The target is the endoribonuclease YoeB from Staphylococcus pseudintermedius: MGNYSVLIKNSAKNDLKKIKKSLLKEQFSKIIEVLKINPYEASQSFEKLQPKHSARYLRRLNHQHRVVYTVDDEKREVYIFSAWSYYE

The starting design is a 93-residue minibinder: SAEKILKLARNVIKLSKELLKEISGDPELKKKLKKIRKEGMKEIEELIKKGELGEKLKKAVSRFGKQLFELRTEYIMKQDEKDKNNDFKLKFN

Predicted starting complex, target first:
């Protein structure tokens, strides 16, 4: 596994602004470092979202918030679509 | 614990309002969201009025939040099918 580039989609811009102003910025940075190394790492409550053929993944920021992303393995790129609340 | 659950209830209602603004350009999803908001908020408000601030309220908040999350994910995926540009690479020092 090589290094991946992490890119923010337009849909996540406002989510990121909220995170930077919150207590979650450190945890978000930890998620980014994992994504750069191995976007499939079994940590941070890593989960593949339904439907599974869509290849969407999430990682936990805390009890309420998740980072949702996709991976382009050919380009070695990770696209973050949202960092939004998920109540479970 | 009741205080924590009430905070979660207020937060999910706030998030639903923010989502309504975010998806205003999709009439079908906007209509679905308005229905989800009306039903979810009514259930939460009724439970609070009855003083049921425990497990029933927590479940109502969770159900409402999950519906919002799924609807937002649907919206984002529809927008992504049309979006061919990346904005920027993240940098962390």
């Amino acid at each position: 596994m090589g290094n991946y580039s992490v890119l923010i989609k337009n849909s996540a811009k406002n989510d990121l602004k909220k995170i930077k102003k919150s207590l979650l910025k450190e945890q978000f940075s930890k998620i980014i470092e994992v994504l750069k190394i191995n976007p499939y790492e079994a940590s941070q409550s890593f989960e593949k979202l339904q439907p599974k053929h869509s290849a969407r993944y999430l990682r936990r920021l805390n009890h309420q918030h998740r980072v949702v992303y996709t991976v382009d393995d050919e380009k070695r790129e990770v696209y973050i679509f949202s960092a939004w609340s998920y109540y479970e | 614990s009741a205080e924590k659950i009430l905070k979660l209830a207020r937060n999910v209602i706030k998030l639903s309002k923010e989502l309504l603004k975010e998806i205003s350009g999709d009439p079908e999803l906007k209509k679905k969201l308005k229905k989800i908001r009306k039903e979810g908020m009514k259930e939460i408000e009724e439970l609070i009025k009855k003083g049921e601030l425990g497990e029933k309220l927590k479940k109502a908040v969770s159900r409402f939040g999950k519906q919002l999350f799924e609807l937002r994910t649907e919206y984002i995926m529809k927008q992504d099918e049309k979006d061919k540009n990346n904005d920027f690479k993240l940098k962390f020092n």

The site on YoeB takes in a helical stretch around Ser11 and Asp15, strands bearing Val6 to Lys9, Arg56, Val68 and Phe81, and a C-terminal loop with Trp84, Tyr86 and Tyr87. The binder lays its third helix across this surface and brings its first helix up to the loop. Its tail pairs with the target's strand at Val6 and Ile8, then reaches the target's helical residues Phe28 and Ile32.

All structures and binding effects here are computed with a model, and none is measured. Each variant carries one binder mutation and is compared with the running best, initially the starting design.

## Variant 1: Phe92 to Trp

Changing Phe92 to Trp, in the binder's tail, leaves predicted binding about the same. Phe rests against the target's Phe28 and Ile32. The larger indole keeps Phe28, spreads over Ile19, Lys20, Lys25 and Ser29, and hydrogen-bonds to that serine. There seems to be room for a bigger ring, but the broader contact brings no advantage, and Phe stays.

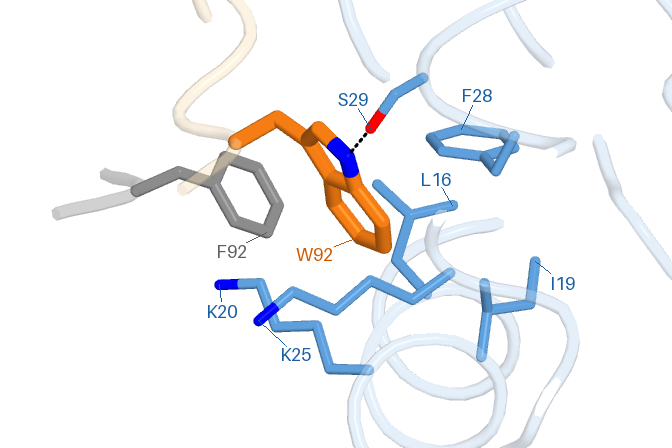
Phe92 to Trp near the target's Ile19, Lys20, Phe28 and Ser29, with the old binder laid onto the new pose, the old side chain gray, the new one orange and target residues blue. Only one of the repeated predictions is pictured each time, with dashes for its possible hydrogen bonds; the discussion ignores those that don't recur across predictions.

## Variant 2: Arg72 to Tyr

With Arg72 to Tyr, in the third helix, the design is predicted to bind worse. Arginine forms a salt bridge with the target's Asp15 and lies against Trp84. Tyrosine offers a ring but no positive charge, which may be the problem, although the modelled complex is too uncertain to show what it touches.

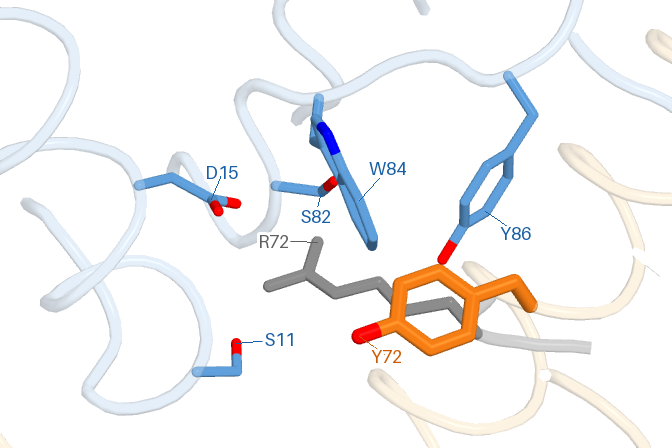
Arg72 to Tyr, with the target's Ser11, Asp15, Trp84 and Tyr86.

## Variant 3: Val12 to Ile

Val12 to Ile, in the first helix, has a neutral predicted effect. Valine touches the target's Tyr87, whereas isoleucine meets the neighbouring Tyr86. Either branched aliphatic side chain appears adequate against these rings, and the running best keeps Val.

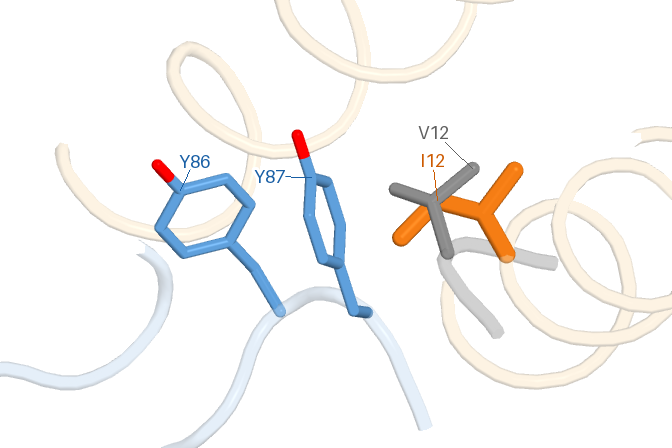
Val12 to Ile beside the target's Tyr86 and Tyr87.

## Variant 4: Arg72 to Lys

The Arg72 to Lys variant scores below the running best. Lysine preserves the charge that faces the target's Asp15, yet the model cannot place the complex reliably. Charge alone is apparently insufficient. Arginine reaches further, and its flat guanidinium can donate several hydrogen bonds while lying against a ring such as the target's Trp84.

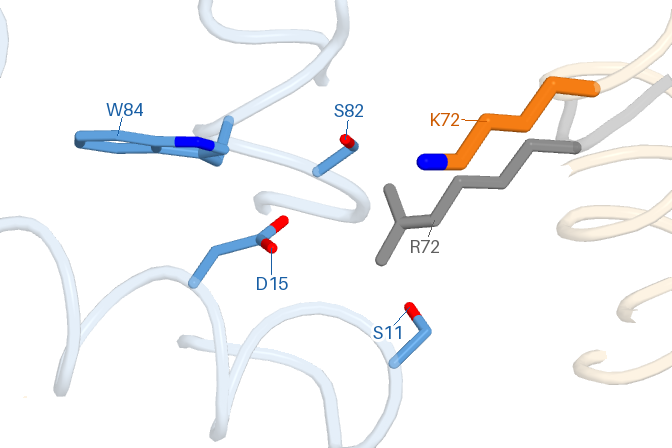
Arg72 to Lys, with the target's Ser11, Asp15, Ser82 and Trp84.

## Variant 5: Ser62 to Glu

Ser62 to Glu, in the third helix, makes no real difference to the score. Serine hydrogen-bonds to the backbone of the target's Tyr87, and glutamate finds another partner in the target's His63. Meanwhile the binder's Phe88 shifts from Lys13 toward Leu7, Lys9 and Tyr79. One polar contact seems to stand in for another, and the mutation is not kept.

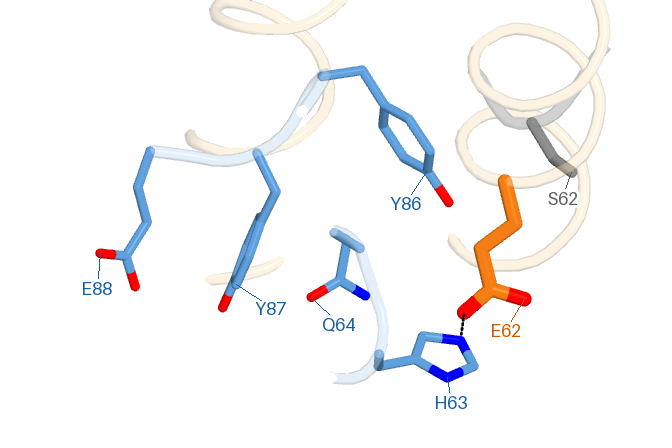
Ser62 to Glu near the target's His63, Tyr87 and Glu88.

## Variant 6: Arg72 to Glu

For Arg72 to Glu, the predicted effect is negative. A carboxylate replaces the group that paired with the target's Asp15, so attraction would be expected to turn into repulsion. This remains an inference, since no dependable pose emerges.

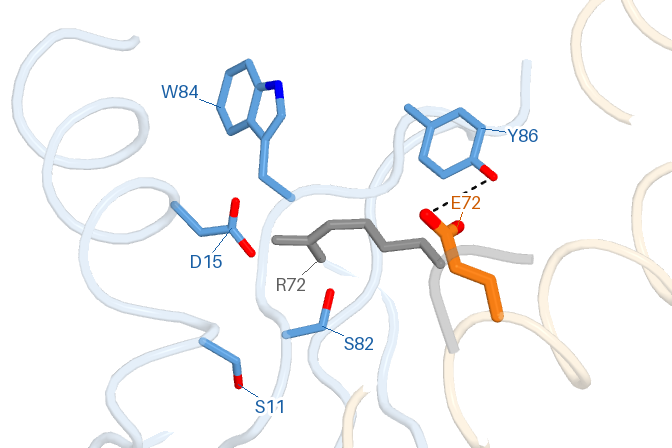
Arg72 to Glu, with the target's Ser11, Asp15, Trp84 and Tyr86.

## Variant 7: Arg72 to Ile

Arg72 to Ile gives a poorer predicted binder. Isoleucine might cover some of the target's Trp84, but it is short and has nothing to offer Asp15. The pose is again uncertain. With aromatic, aliphatic, acidic and even basic replacements all scoring lower, the position appears to need arginine's combination of reach, shape and charge.

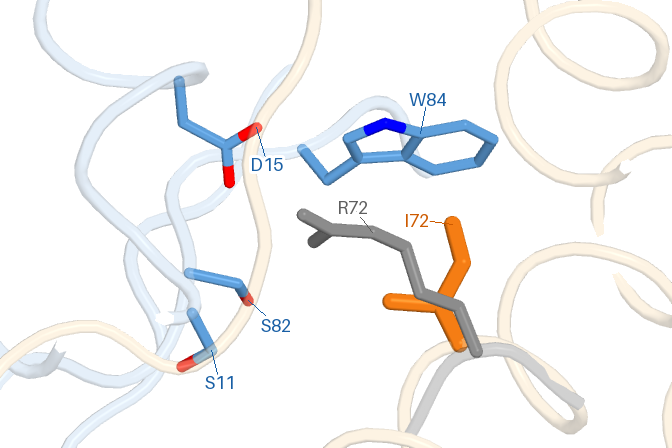
Arg72 to Ile, with the variant laid onto the earlier design's pose and the target's Ser11, Asp15 and Trp84 drawn.

## Variant 8: Val61 to Phe

The variant with Val61 to Phe, in the third helix, scores level with the running best. Valine leans on the target's Tyr87, while the bulkier ring finds no lasting partner. The binder's Lys66 now touches Tyr87 and pairs with the target's Glu47, though the binder's Glu70 also comes close to that acid. The salt bridges to the target's Asp15 and Lys9 disappear. Gains and losses may cancel, which cautions against reading too much into any single salt bridge. Val stays.

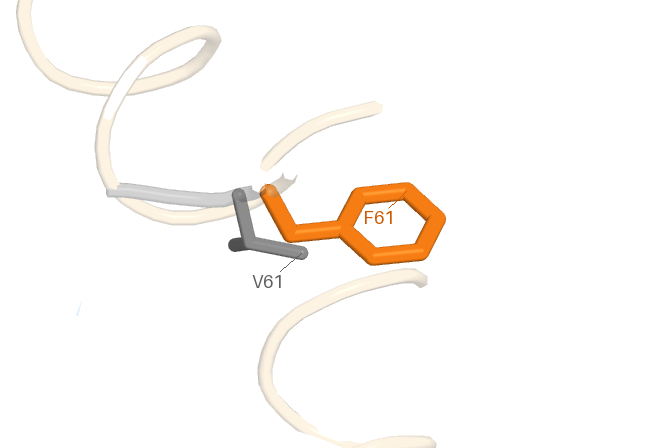
Val61 to Phe, with the old binder laid onto the new pose and no target residue near enough to draw.

## Variant 9: Glu18 to Gly

Glu18 to Gly, in the first helix, is predicted to bind better and becomes the running best. Neither residue holds a contact with the target. The binder's Phe88 moves from Lys13 toward Leu7, Lys9 and Tyr79, but the same shift accompanied Ser62 to Glu without benefit. Glycine removes a charge and usually loosens a helix, so the effect may be indirect. The contacts do not explain it.

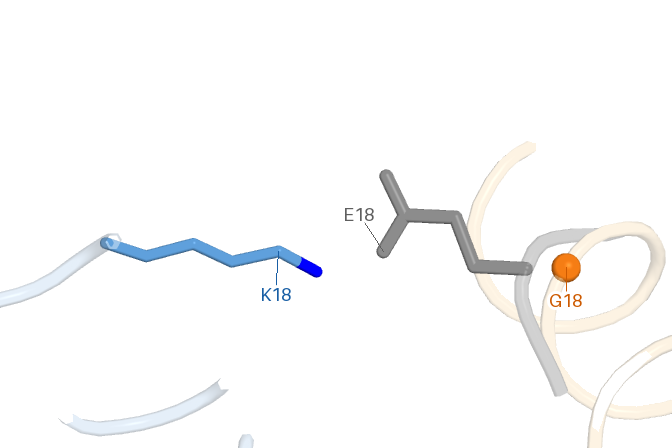
Glu18 to Gly, with the target's Lys18.

## Variant 10: Met77 to Phe

The predicted effect of Met77 to Phe, in the third helix, is positive, and it joins Gly18 in the running best. Methionine lies against the target's Arg56 and Phe81. Phenylalanine keeps both and also reaches Val68 and Thr70. A broad, rigid ring probably fills this patch of the target's sheet more completely than a slender, flexible chain, with arginine and phenylalanine both suitable neighbours for an aromatic face.

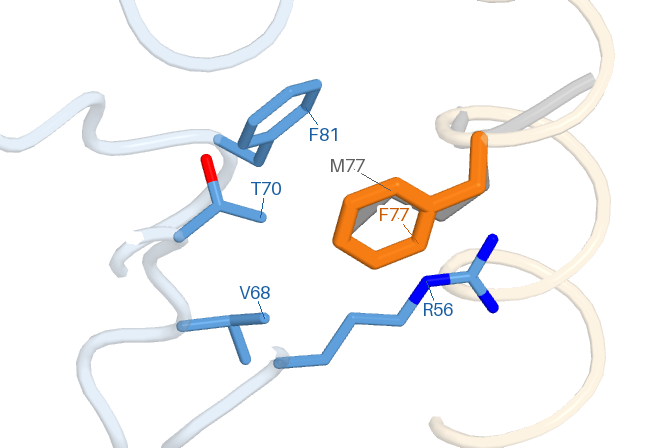
Met77 to Phe among the target's Arg56, Val68, Thr70 and Phe81.

## Variant 11: Ser62 to Thr

Ser62 to Thr is inferior by the score, so Ser stays. In the running best, this serine hydrogen-bonds to the backbone of the target's Glu88. Threonine rests against Tyr87 without making that bond, and the binder's Leu15 loses touch with the target's Ser85. Since glutamate found a hydrogen bond here and was tolerated, a polar contact may matter more than added packing.

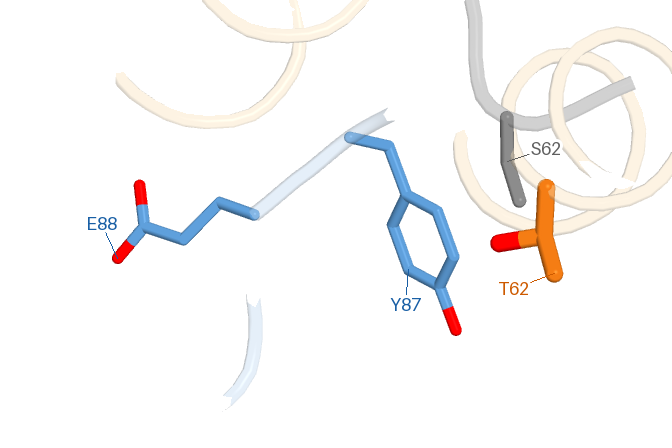
Ser62 to Thr beside the target's Tyr87 and Glu88.

## Variant 12: Arg72 to Asn

With Arg72 to Asn, the design scores far below the running best. By now arginine hydrogen-bonds to the backbone of the target's Ser11 and Trp84 as well as pairing with Asp15. Asparagine merely touches Trp84. Its short, neutral amide presumably cannot span these partners, in keeping with the other replacements here.

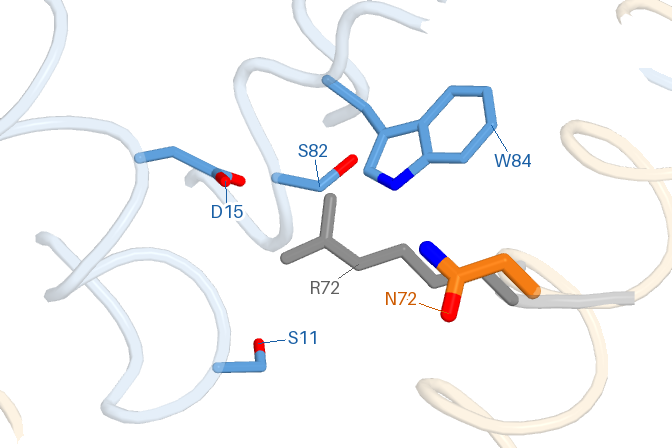
Arg72 to Asn, with the target's Ser11, Asp15 and Trp84.

## Variant 13: Asp87 to Thr

Asp87 to Thr, in the binder's strand, yields a better predicted binder and is carried forward. Aspartate forms a salt bridge with the target's Lys9. Threonine hydrogen-bonds to that residue instead and adds packing against Leu7 and Tyr79. Nearby, the binder's Asn85 engages Lys9 and its Glu81 pairs with the target's Arg56, although its Phe92 loses a backbone bond to Val6. Threonine favors strand geometry and carries both a hydroxyl and a methyl, which probably suits this partly polar, partly greasy surface.

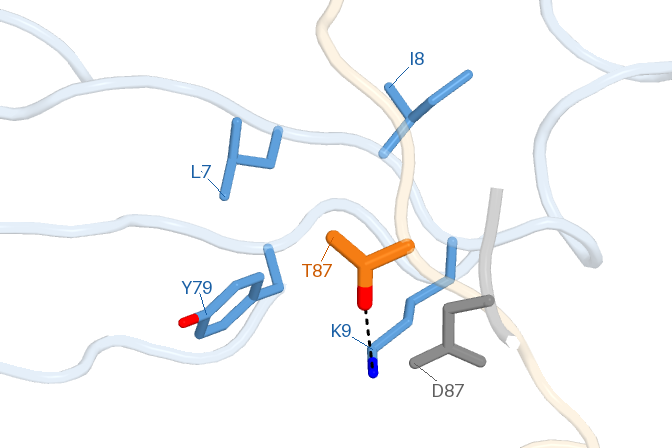
Asp87 to Thr next to the target's Leu7, Lys9 and Tyr79.

## Variant 14: Phe88 to Trp

Phe88 to Trp, at the next strand position, is predicted to bind far worse. Both residues pair backbones with the target's Ile8 and touch Asn10 and Lys13. Tryptophan even adds packing on Ile8 and a hydrogen bond to Asn10. However, the binder's Asn85 loses contacts with the target's Lys9 and Asn10. The larger ring may unsettle the loop leading into the strand, though the contacts hardly account for so large a drop.

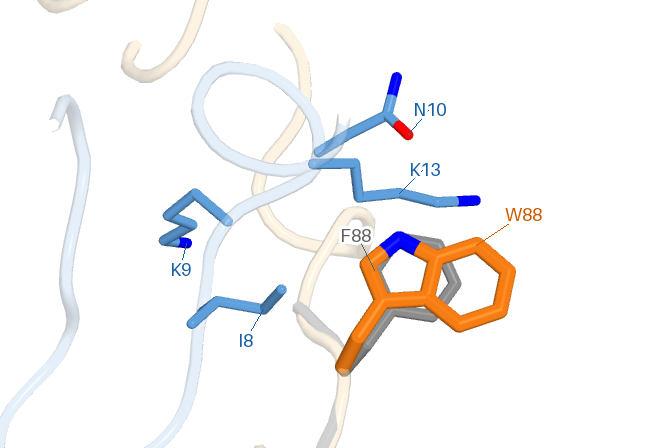
Phe88 to Trp, with the target's Ile8, Lys9, Asn10 and Lys13.

## Variant 15: Lys66 to Arg

Lys66 to Arg, in the third helix, has a negative predicted effect. Lysine only grazes the target's Tyr86 and Tyr87, while arginine settles against Tyr87 and forms a salt bridge with Glu47. Further along the helix, the binder's Arg72 loses its bonds to the target's Ser11 and Asp15, and its Ile76 leaves Ser11. The new pairing may draw the helix away from a more valuable set of contacts.

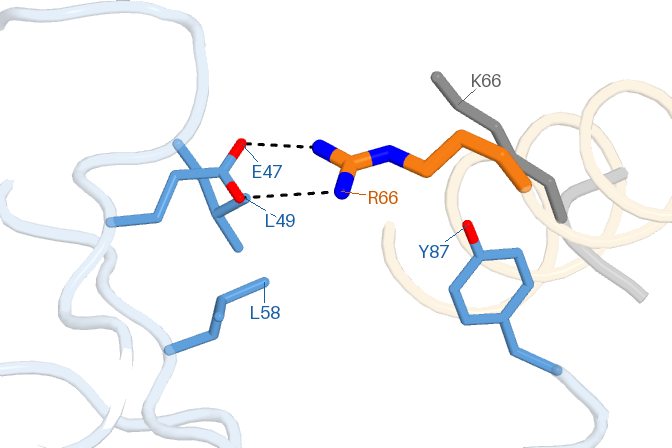
Lys66 to Arg near the target's Glu47, Leu49, Leu58 and Tyr87.

## Variant 16: Phe77 to Val

Phe77 to Val makes a much poorer predicted binder. Valine still touches the target's Arg56 and Phe81 but no longer reaches Val68 or Thr70. The binder's Arg72 and Ile76 also let go of the target's Ser11, and the Asp15 salt bridge breaks. Together with the methionine comparison, this suggests that a large side chain is needed to fill the patch and seat the helix.

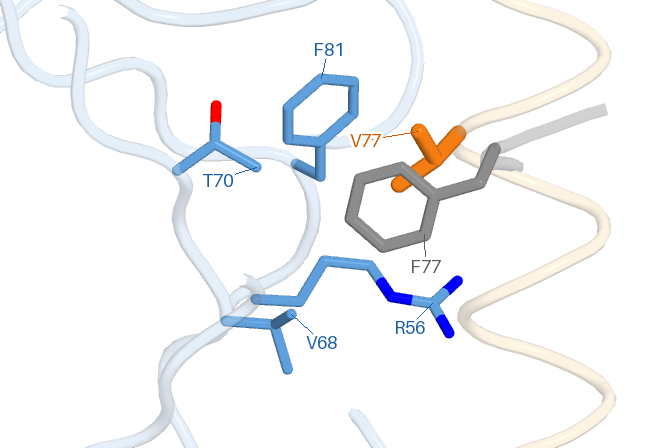
Phe77 to Val among the target's Arg56, Val68, Thr70 and Phe81.

## Variant 17: Phe69 to Ile

The Phe69 to Ile variant, also in the third helix, is far inferior by the score. Phenylalanine sits on the target's Leu58 and Val68, whereas isoleucine meets its Arg66 and Tyr86. The binder's Arg72, Glu81 and Asn85 lose bonds to the target's Ser11, Arg56 and Lys9, respectively. Hydrophobicity alone seems inadequate, and the ring's reach probably helps hold the helix in position.

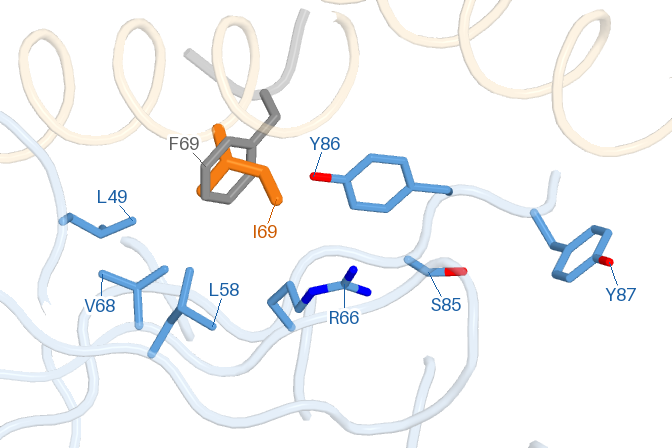
Phe69 to Ile, with the target's Leu58, Arg66, Val68 and Tyr86.

## Variant 18: Phe92 to His

Phe92 to His scores below the running best. In that design the tail's phenylalanine lies among the target's Ile19, Lys20, Lys25 and Phe28. Histidine touches only Ile32, and the binder's Asn85 loses contacts with Lys9 and Asn10. As tryptophan was tolerated earlier, the likely difficulty is that imidazole is too small and polar for this surface.

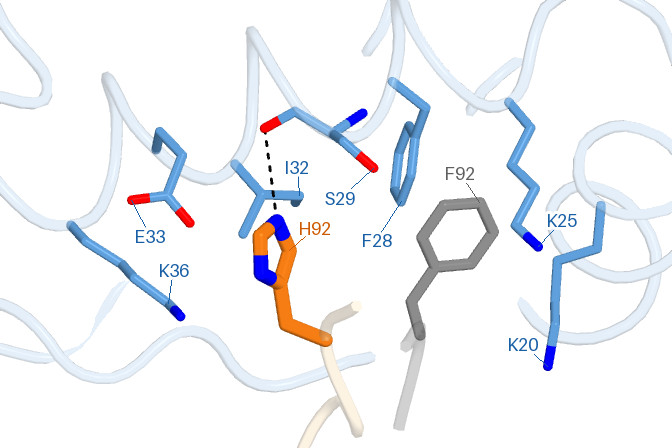
Phe92 to His near the target's Lys20, Lys25, Phe28 and Ile32.

## The final design and what YoeB favors

The best design overall combines Glu18 to Gly, Met77 to Phe and Asp87 to Thr: SAEKILKLARNVIKLSKGLLKEISGDPELKKKLKKIRKEGMKEIEELIKKGELGEKLKKAVSRFGKQLFELRTEYIFKQDEKDKNNTFKLKFN

It scores far above the starting design, and its interface is modelled with confidence.

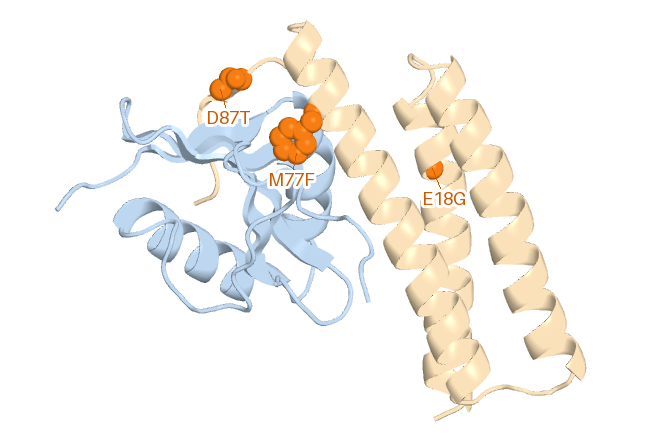
The whole final complex, with the target pale blue, the binder pale orange and side chains that differ from the start as orange spheres.

The predictions favor a binder anchored by its third helix. Position 72 calls for arginine, facing the target's Asp15 and the Ser11 backbone. Phenylalanine is preferred at 69, over the target's Leu58 and Val68, and at 77, over Arg56, Val68, Thr70 and Phe81. The binder's Asp80 and Glu81 add salt bridges to the target's Lys9 and Arg56.

In the binder's tail, they favor backbone pairing with the target's Ile8, threonine at 87 against Leu7 and Tyr79, phenylalanine at 88, and a large hydrophobic ring at 92 against the target's Phe28. Binder positions 12 and 61 tolerate the larger hydrophobic residues tried, while 62 seems to want a side chain that finds a hydrogen bond. Glycine at 18 is favored for reasons that remain unclear.

The changes to avoid, by these predictions, are replacing Arg72, shrinking the rings at 69 or 77, enlarging the ring at 88, and putting threonine at 62 or histidine at 92. Arginine at 66 is also disfavored, its new salt bridge coming with the loss of contacts further along the helix.